Q: How does a nanobody grip a surface rich in tyrosines, whose rings favor nonpolar packing while their hydroxyls need polar partners? The target is a TonB C-terminal domain-containing protein from Bacteroidota.

Target: MSDGEYMDTTSGNNEQCKEVNTYYYSVGGKYPESSSSLLKEAQIFLEKNSKTYSNNGYITFRFRINCDGKMMKKVQVLQTDENYKTNHFDKMFVNELFSFIKILDKWKIAKTKKDEPYSYITFITFKIKNGKVINIIP

Starting nanobody: QVQLVESGGGLVQAGGSLRLSCAASGSSSGFLVMGWYRQAPGKQRELVAAILLGGVIDYADSVKGRFTLSRDNAKNTVYLQMNSLKPEDTAVYYCNVYNSKEYWGQGTQVTVSS

This is the structural model for those sequences.
């Protein structure tokens, strides 16, 4: 079985929150900044590092948002070329993107119709061209 | 432009099996997620199973051990093998795929008689 890599978020998870296998797009859980605004923030964040990179493809972070709106500890990273075939980027570049993801703190808290919070799965995909983020999805 | 063709639904007695198939066309790239949702009358649509590009599979708790999801990346096709079917599995099953946009099939009816 082939899996994406996992990155440790260091936050402990206390199982006070029921895990539901549902994705952000089914609960209106898209991160509330526009894709273009988030892209500009990511580009500014990455410019603080002087390293240059040259790879093309996609880097996707998959993780759960807890009942309190915070990223849960286990984050899966999926790395592909432009054709969605497995590929690997420079580890420092991936870590820089992960550091950016970790500062996002406006995640929606998902609730049932009875106003009970539950966790959900979300994705952030970075489209990379010549080592630069050119789009963020969603 | 993306088109989803679902097949394999139908009527089956409890304890029986069905295999659902969904072929995605109209995209030259692959999909990050492929899977199935279902909706029974009067209920909200719920995830049944989804498989991510890296091979990770998410199953609803109600189907674990009875349903098996697989994908054929060369054909952009996802399969749901449904065994030990129960009347509670009766629903319209919808194929769902995601890359930068979410796409839904028109649905295929699965009816499990007791």
């Amino acid at each position: 079985m082939s899996d994406g890599e996992y990155m440790d978020t260091t936050s402990g998870n206390n199982e006070q929150c029921k895990e539901v296998n549902t994705y952000y797009y089914s609960v209106g859980g898209k991160y509330p900044e526009s894709s273009s605004s988030l892209l500009k923030e990511a580009q500014i964040f990455l410019e603080k590092n002087s390293k240059t990179y040259s790879n093309n493809g996609y880097i996707t972070f998959r993780f759960r948002i807890n009942c309190d709106g915070k990223m849960m500890k286990k984050v899966q990273v999926l790395q592909t070329d432009e054709n969605y075939k497995t590929n690997h980027f420079d580890k420092m570049f991936v870590n820089e993107l992960f550091s950016f993801i970790k500062i996002l703190d406006k995640w929606k808290i998902a609730k049932t119709k009875k106003d009970e919070p539950y966790s959900y799965i979300t994705f952030i995909t970075f489209k990379i061209k010549n080592g630069k983020v050119i789009n963020i999805i969603p | 432009q993306v088109q989803l063709v679902e097949s394999g639904g139908g009527l089956v007695q409890a304890g029986g099996s069905l295999r659902l198939s969904c072929a995605a066309s109209g995209s030259s790239s692959g999909f990050l997620v492929m899977g199935w949702y279902r909706q029974a009358p009067g209920k909200q649509r719920e995830l049944v199973a989804a498989i991510l590009l890296g091979g990770v599979i998410d199953y609803a708790d109600s189907v674990k051990g009875r349903f098996t999801l697989s994908r054929d990346n060369a054909k952009n096709t996802v399969y749901l093998q449904m065994n030990s079917l129960k009347p509670e599995d009766t629903a319209v099953y919808y194929c769902n795929v995601y890359n930068s946009k979410e796409y839904w099939g028109q649905g295929t009816q699965v009816t499990v008689s007791s």

A: It has to balance packing with hydrogen bonding. All structures and binding effects here are model predictions, not experimental findings. Numbering runs sequentially along each chain, with no antibody scheme. Each candidate carries substitutions in the binder and is compared with the template, the best design so far.

Q: The first candidate has V56N and Y98K. Val56 grazes target Arg62 and Gln76, among others, while Tyr98 hydrogen-bonds to target Tyr24 and packs against Tyr25. Is the pair likely to strengthen binding?

A: No, it probably weakens it. No reliable pose emerges, perhaps because lysine poorly replaces a ring among tyrosines.

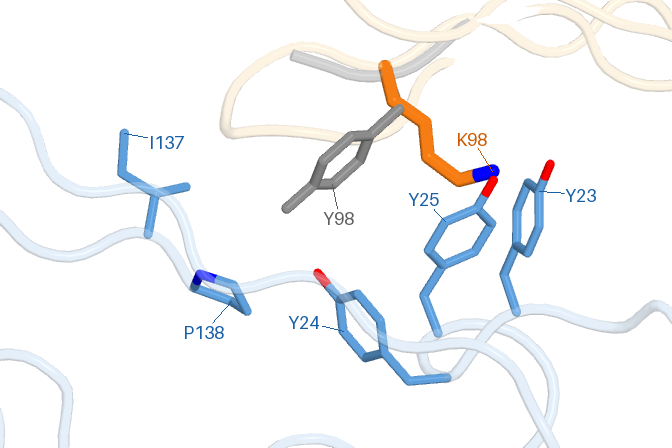
Y98K is overlaid on the template's pose near target Tyr24 and Tyr25, with the old side chain gray, the new orange and target residues blue. The close-ups each come from a single predicted structure, whose polar contacts are dashed; the text goes by what most predictions agree on, which may be fewer bonds.

Q: With Y98F and N99Y, Tyr98 loses its hydroxyl, and Asn99, which brushes target Tyr84 and Ile137, gains a ring. Is predicted binding more or less avid?

A: More avid, and this becomes the template. Phe98 packs against target Tyr24, Tyr25 and Phe123, and Tyr99 against Ile137. Added nonpolar contact seems to outweigh the lost hydrogen bond, though neither substitution is tested alone.

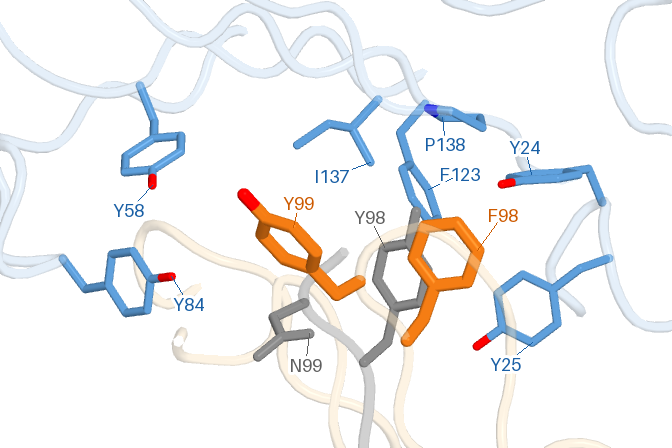
Y98F and N99Y are shown with target Tyr24, Tyr25, Phe123 and Ile137.

Q: Leu52, in CDR2, rests against target Tyr23, Arg62 and Leu78, and Tyr59's backbone hydrogen-bonds to target Asn21. Are L52K and Y59H expected to harm or help the complex?

A: To harm it greatly. The binder finds no dependable placement. Lysine would put a positive charge beside target Arg62, a plausible source of repulsion.

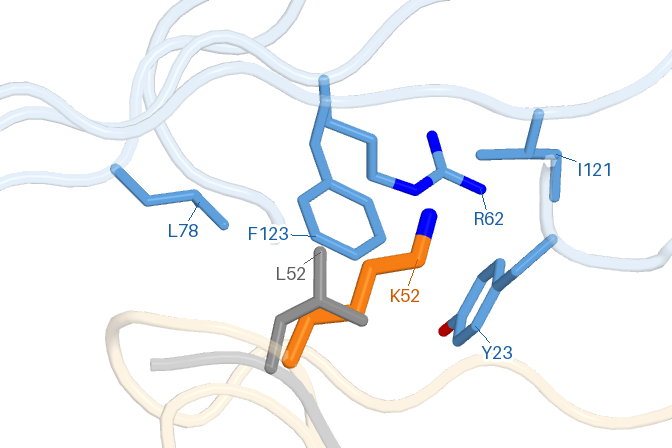
L52K is overlaid on the template's pose near target Tyr23, Arg62 and Leu78.

Q: Gly30, in CDR1, makes a backbone hydrogen bond to target Tyr84, and Glu102, in CDR3, leans on target Tyr25. If the binder carried G30I and E102T, would modelled binding get stronger?

A: No, it would stay about the same, so the template stands. Ile30 trades the hydrogen bond for packing on Tyr84, and Thr102 still meets Tyr25, apparently an even exchange.

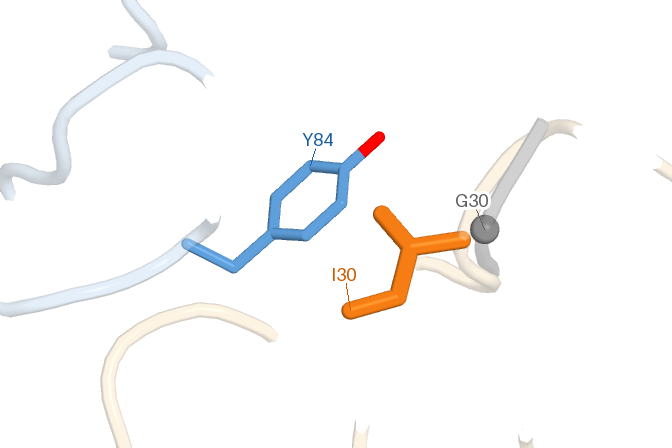
G30I is shown beside target Tyr84.

Q: Leu32 contacts target Thr125 and Ile137, and Ala50 contacts target Tyr23. Is the target predicted to be bound less tightly after L32R and A50Q?

A: Yes, far less tightly, with no trustworthy pose. Both put longer, polar side chains into nonpolar contacts, where they may fit badly.

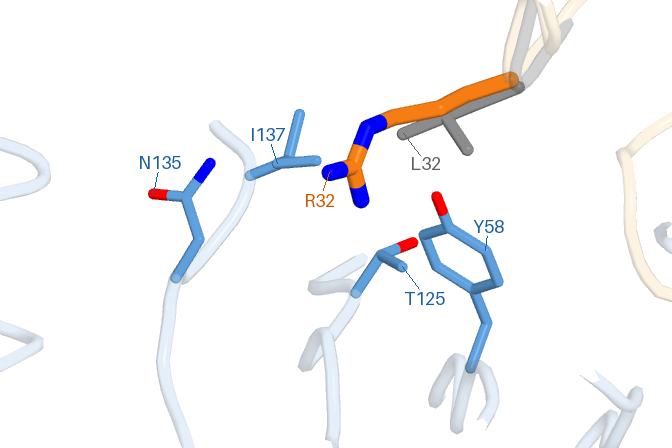
L32R is overlaid on the template's pose near target Thr125 and Ile137.

Q: Phe31 has no lasting target contact, while Val33 sits against target Tyr23 and Phe123. Do F31M and V33Y do anything to predicted binding?

A: Yes, they weaken it sharply, leaving the pose uncertain. Tyrosine's rigid ring may crowd the target's rings, or Phe31 may be needed to support its loop.

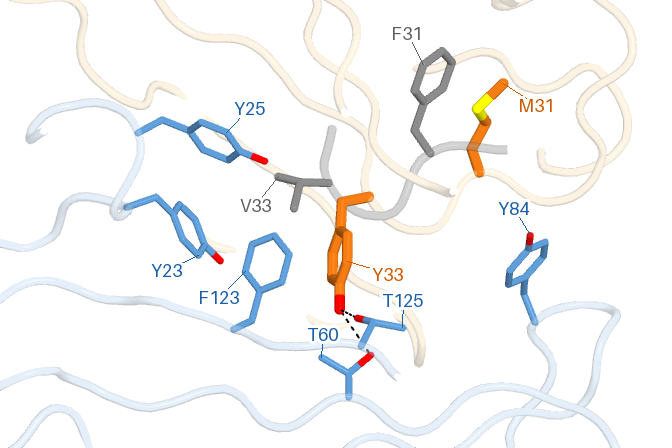
V33Y and F31M are shown with target Tyr23, Tyr25 and Phe123.

Q: Y59H returns with F98D. Tyr59's backbone bonds to target Asn21, and Phe98 lies against target Tyr24, Tyr25 and Phe123. Is this likely to strengthen binding?

A: No, it probably weakens it greatly, and no pose is convincing. Aspartate presumably pays heavily for shedding water among those rings, although Y59H remains a suspect too.

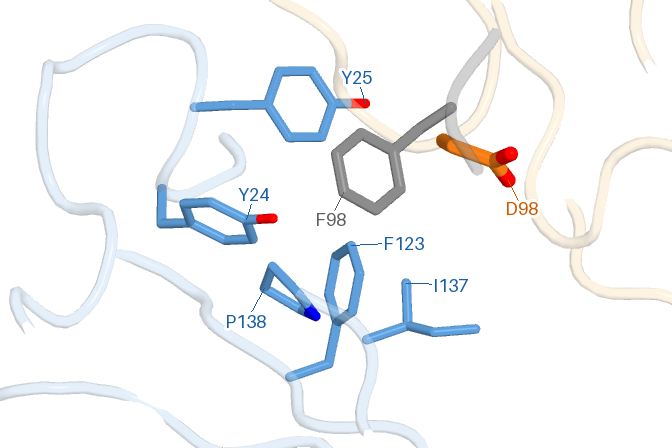
F98D is overlaid on the template's pose near target Tyr24, Tyr25 and Phe123.

Q: L52Y alters the leucine touching target Tyr23, Arg62 and Leu78, while F98Y restores the original residue beside target Tyr24 and Tyr25. More or less avid, by prediction?

A: Far less avid, with no settled pose. The starting design accommodates Tyr98, so suspicion falls mainly on the fit of Tyr52.

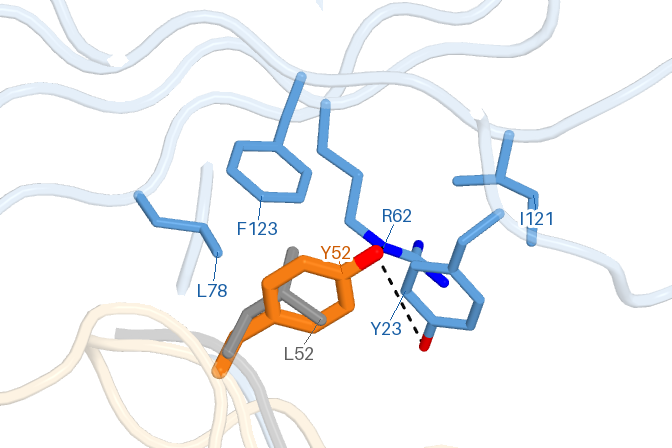
L52Y is shown with target Tyr23, Arg62 and Leu78.

Q: In CDR2, Gly54 skims target Leu78 and Thr80, and Val56 now contacts target Asp3 and Leu78. Should we expect G54V and V56W to harm or help?

A: To help, and both enter the template. The pose shifts: Val54 meets target Tyr58 and Tyr84, Trp56 covers target Arg62, Gln76, Val77 and Leu78, and binder Glu102 gains a hydrogen bond to target Ser26. The larger side chains probably bury surface previously left open.

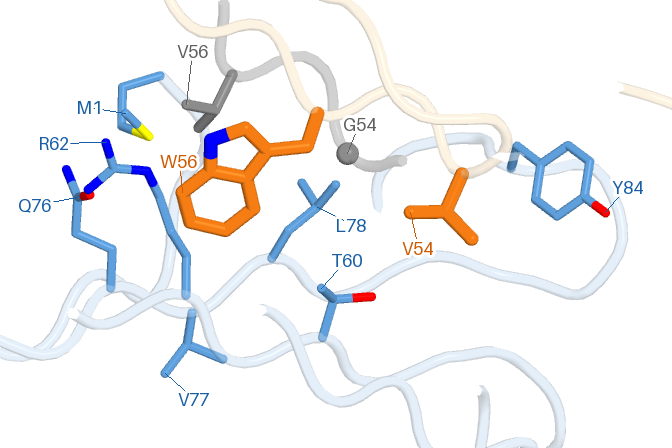
V56W and G54V are shown with target Arg62, Gln76, Val77, Leu78 and Tyr84.

Q: Gly30 now lacks a steady partner, and Gly55 only grazes target Leu78. With G30L and G55D, would computed binding get stronger?

A: No, it would weaken substantially. Leu30 packs and backbone-bonds with target Tyr84, but the pose moves, Asp55 makes only glancing contacts, and binder Val54 loses target Tyr58. Since Ile30 was tolerated earlier, losing Gly55's flexibility seems the likelier problem.

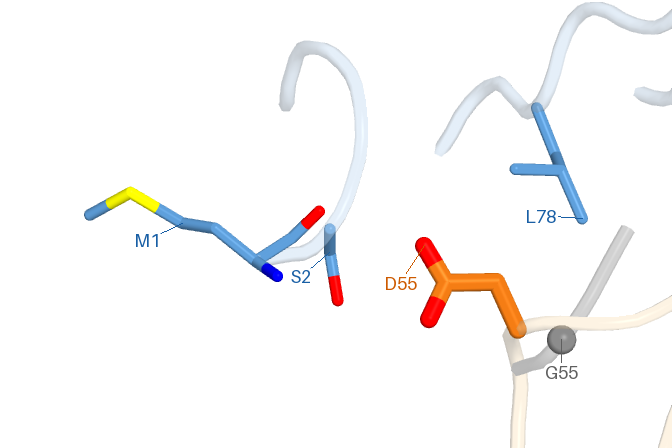
G55D is shown near target Met1, Ser2 and Leu78, with the old binder overlaid on the new pose.

Q: Val54 touches target Tyr58 and Tyr84, and Trp56 spans target Arg62, Gln76, Val77 and Leu78. Is the modelled hold less tight after V54M and W56Y?

A: Yes, less tight. The binder shifts, bringing Met54 onto target Tyr24, Phe123, Thr125 and Ile137, and Tyr56 onto Ile137. Binder Asp58 loses its hydrogen bond to target Tyr23. The new contacts apparently cannot replace those abandoned.

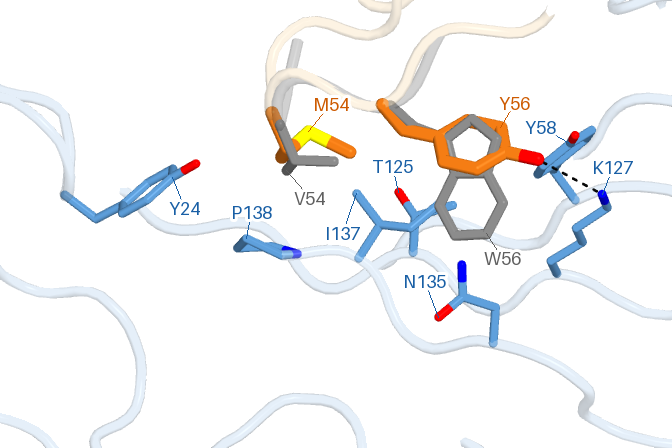
W56Y and V54M are shown near target Tyr24, Thr125 and Ile137, with the old binder overlaid on the new pose.

Q: Val33 now rests on target Tyr25, and Leu53 on target Tyr84. Do V33Q and L53F change predicted binding at all?

A: Yes, they strengthen it, and both join the template. Gln33 packs against target Tyr23 and Tyr25 and hydrogen-bonds to the latter. Phe53 reaches target Tyr58, Tyr84, Thr125 and Ile137, while binder Ile57 gains a backbone hydrogen bond with target Ser2. Slender, flexible glutamine may fit where tyrosine could not, but the credit belongs to the pair.

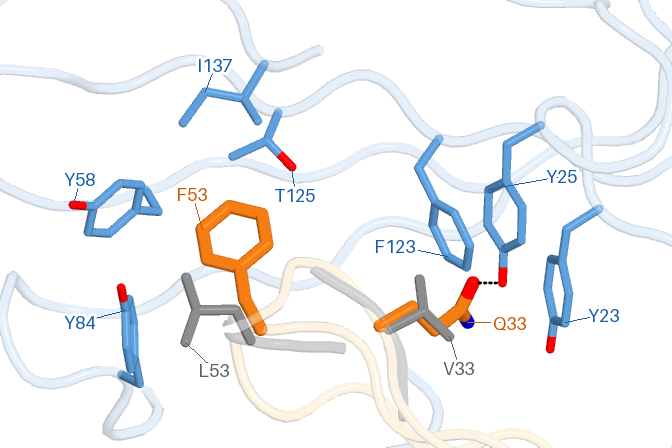
V33Q and L53F are shown with target Tyr23, Tyr25, Tyr58, Tyr84 and Ile137.

Q: Leu52 now contacts target Phe123. Glu102 packs against target Tyr25 and Ser26, hydrogen-bonding to the serine. Are L52F and E102I likely to strengthen binding?

A: No, they probably weaken it severely. Phe52 adds contact with target Tyr23, but Ile102 keeps only Tyr25, and binder Trp56 loses target Asp3. The missing hydrogen bond may matter, as it had not formed when Thr102 was tolerated. Phe52 may also fit poorly.

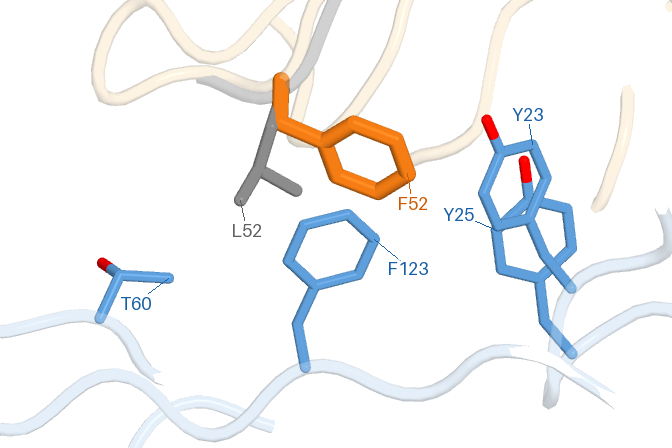
L52F is shown with target Tyr23 and Phe123.

Q: Trp56 now touches target Asp3, Gly4, Arg62, Gln76, Val77, Leu78 and Phe123, and Phe98 touches target Tyr25. Is predicted binding more or less avid with W56F and F98H?

A: Far less avid. Phe56 retains only Arg62, Gln76 and Leu78, and binder Leu47 and Ala50 lose target Tyr23. His98 still meets Tyr25. Phenylalanine probably covers too little of tryptophan's patch, though histidine's polarity may contribute.

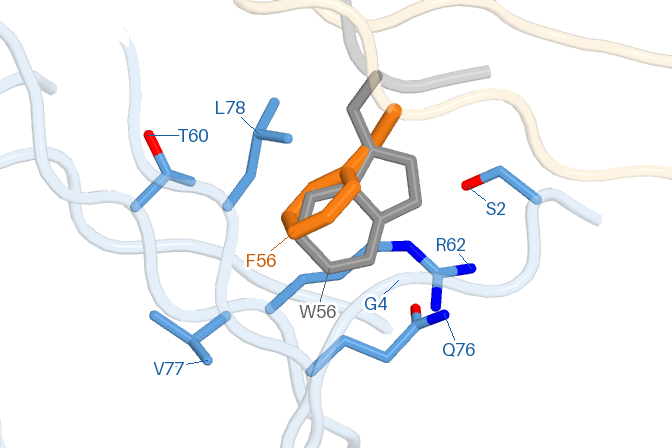
W56F is shown with target Arg62, Gln76, Val77 and Leu78.

Q: Val54 nestles against target Tyr58, Thr60 and Tyr84, with Phe98 on target Tyr25. Are V54G and F98H predicted to be harmful or helpful?

A: Very harmful, and the placement becomes unreliable. Glycine removes valine's packing and may loosen the loop, but His98 again clouds the attribution.

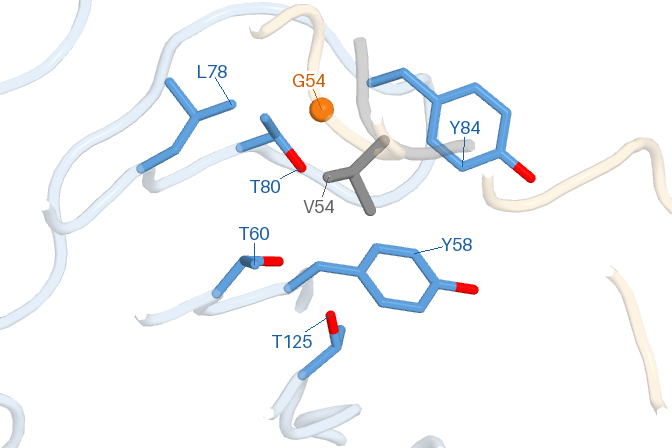
V54G is shown with target Tyr58, Thr60 and Tyr84.

Q: Leu52 lies against target Phe123. Asp58 hydrogen-bonds to target Tyr23 and forms a salt bridge with target Arg62. Would L52I and D58E make modelled binding stronger?

A: No, much weaker, without a credible pose. Hydrophobicity and charge are preserved, so geometry is the likely issue: isoleucine branches closer to the backbone, and glutamate reaches farther.

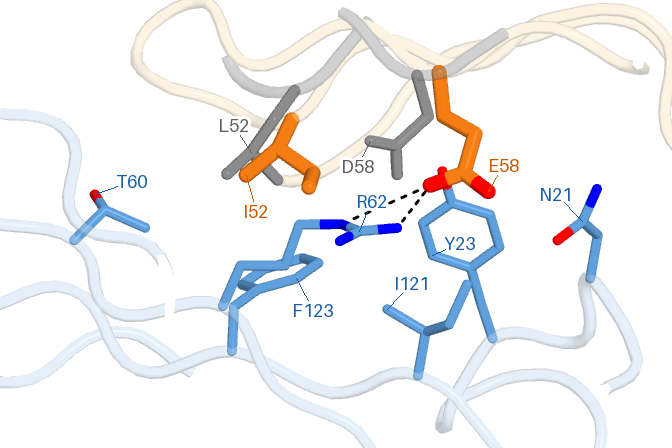
D58E and L52I are shown with target Tyr23, Arg62 and Phe123.

Q: Gly55 brushes target Ser2 and Leu78, beside Trp56 on its broad patch around target Arg62. Is the target expected to be held less tightly after G55F and W56L?

A: Yes, much less tightly, and no clear pose results. Leucine lacks tryptophan's broad face, and position 55 may again need glycine's backbone freedom.

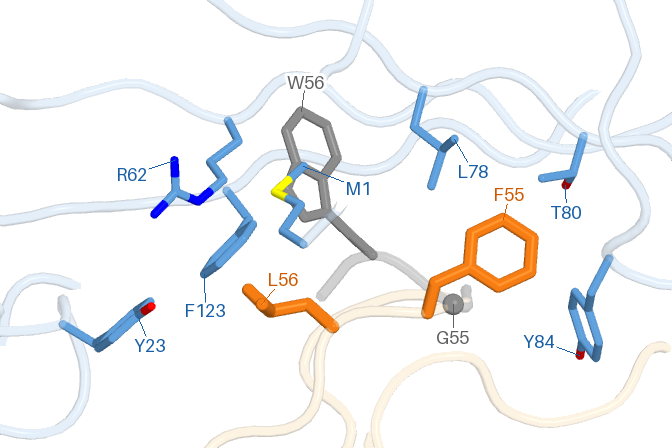
W56L and G55F are shown with target Arg62, Leu78 and Phe123.

Q: Trp56 packs against target Arg62 and its neighbors, while Asp58 bonds to target Arg62 and Tyr23. Do W56D and D58G affect computed binding?

A: Yes, they weaken it drastically, leaving no dependable pose. An aspartate two positions earlier apparently cannot replace both the salt bridge and the tryptophan's packing.

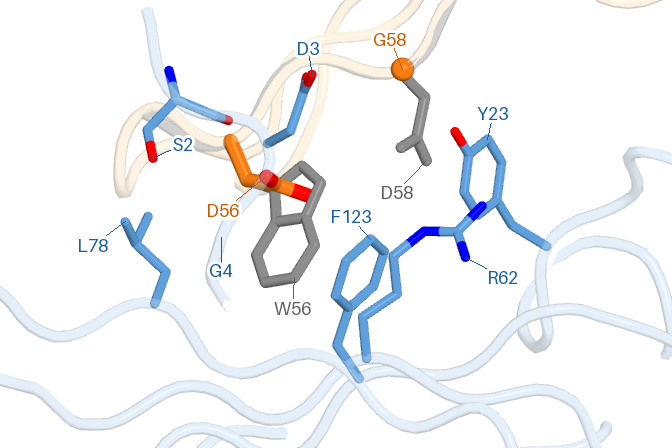
W56D and D58G are overlaid on the template's pose near target Tyr23, Arg62 and Leu78.

Q: Which design is best overall?

A: The template carrying V33Q, L53F, G54V, V56W, Y98F and N99Y. It is predicted to bind far better than the start, with a confidently modelled interface.

Final nanobody: QVQLVESGGGLVQAGGSLRLSCAASGSSSGFLQMGWYRQAPGKQRELVAAILFVGWIDYADSVKGRFTLSRDNAKNTVYLQMNSLKPEDTAVYYCNVFYSKEYWGQGTQVTVSS

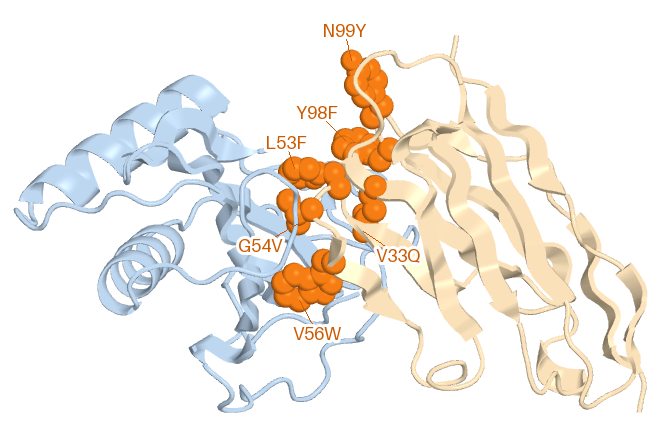
The final complex shows the target in pale blue, the binder in pale orange and side chains differing from the start as orange spheres.

Q: What does this target want from a binder?

A: The predictions favor an interface centered on CDR2: aromatic Phe53 and compact Val54 against target Tyr58 and Tyr84, broad Trp56 across target Arg62 and Leu78, and short, acidic Asp58 bonding to target Arg62 and Tyr23. Around target Tyr25, they favor hydrogen-bonding Gln33, nonpolar Phe98, and Glu102 reaching target Ser26. Tyr99 is carried along without a clear final contact.

They also favor keeping Leu32, Ala50, Leu52 and Gly55. They disfavor charge at binder positions 32, 52 and 98, a bulky ring at 33, replacing tryptophan at 56 with anything smaller, and even conservative swaps at 52 and 58. Because substitutions come in pairs, each single-position preference remains an inference.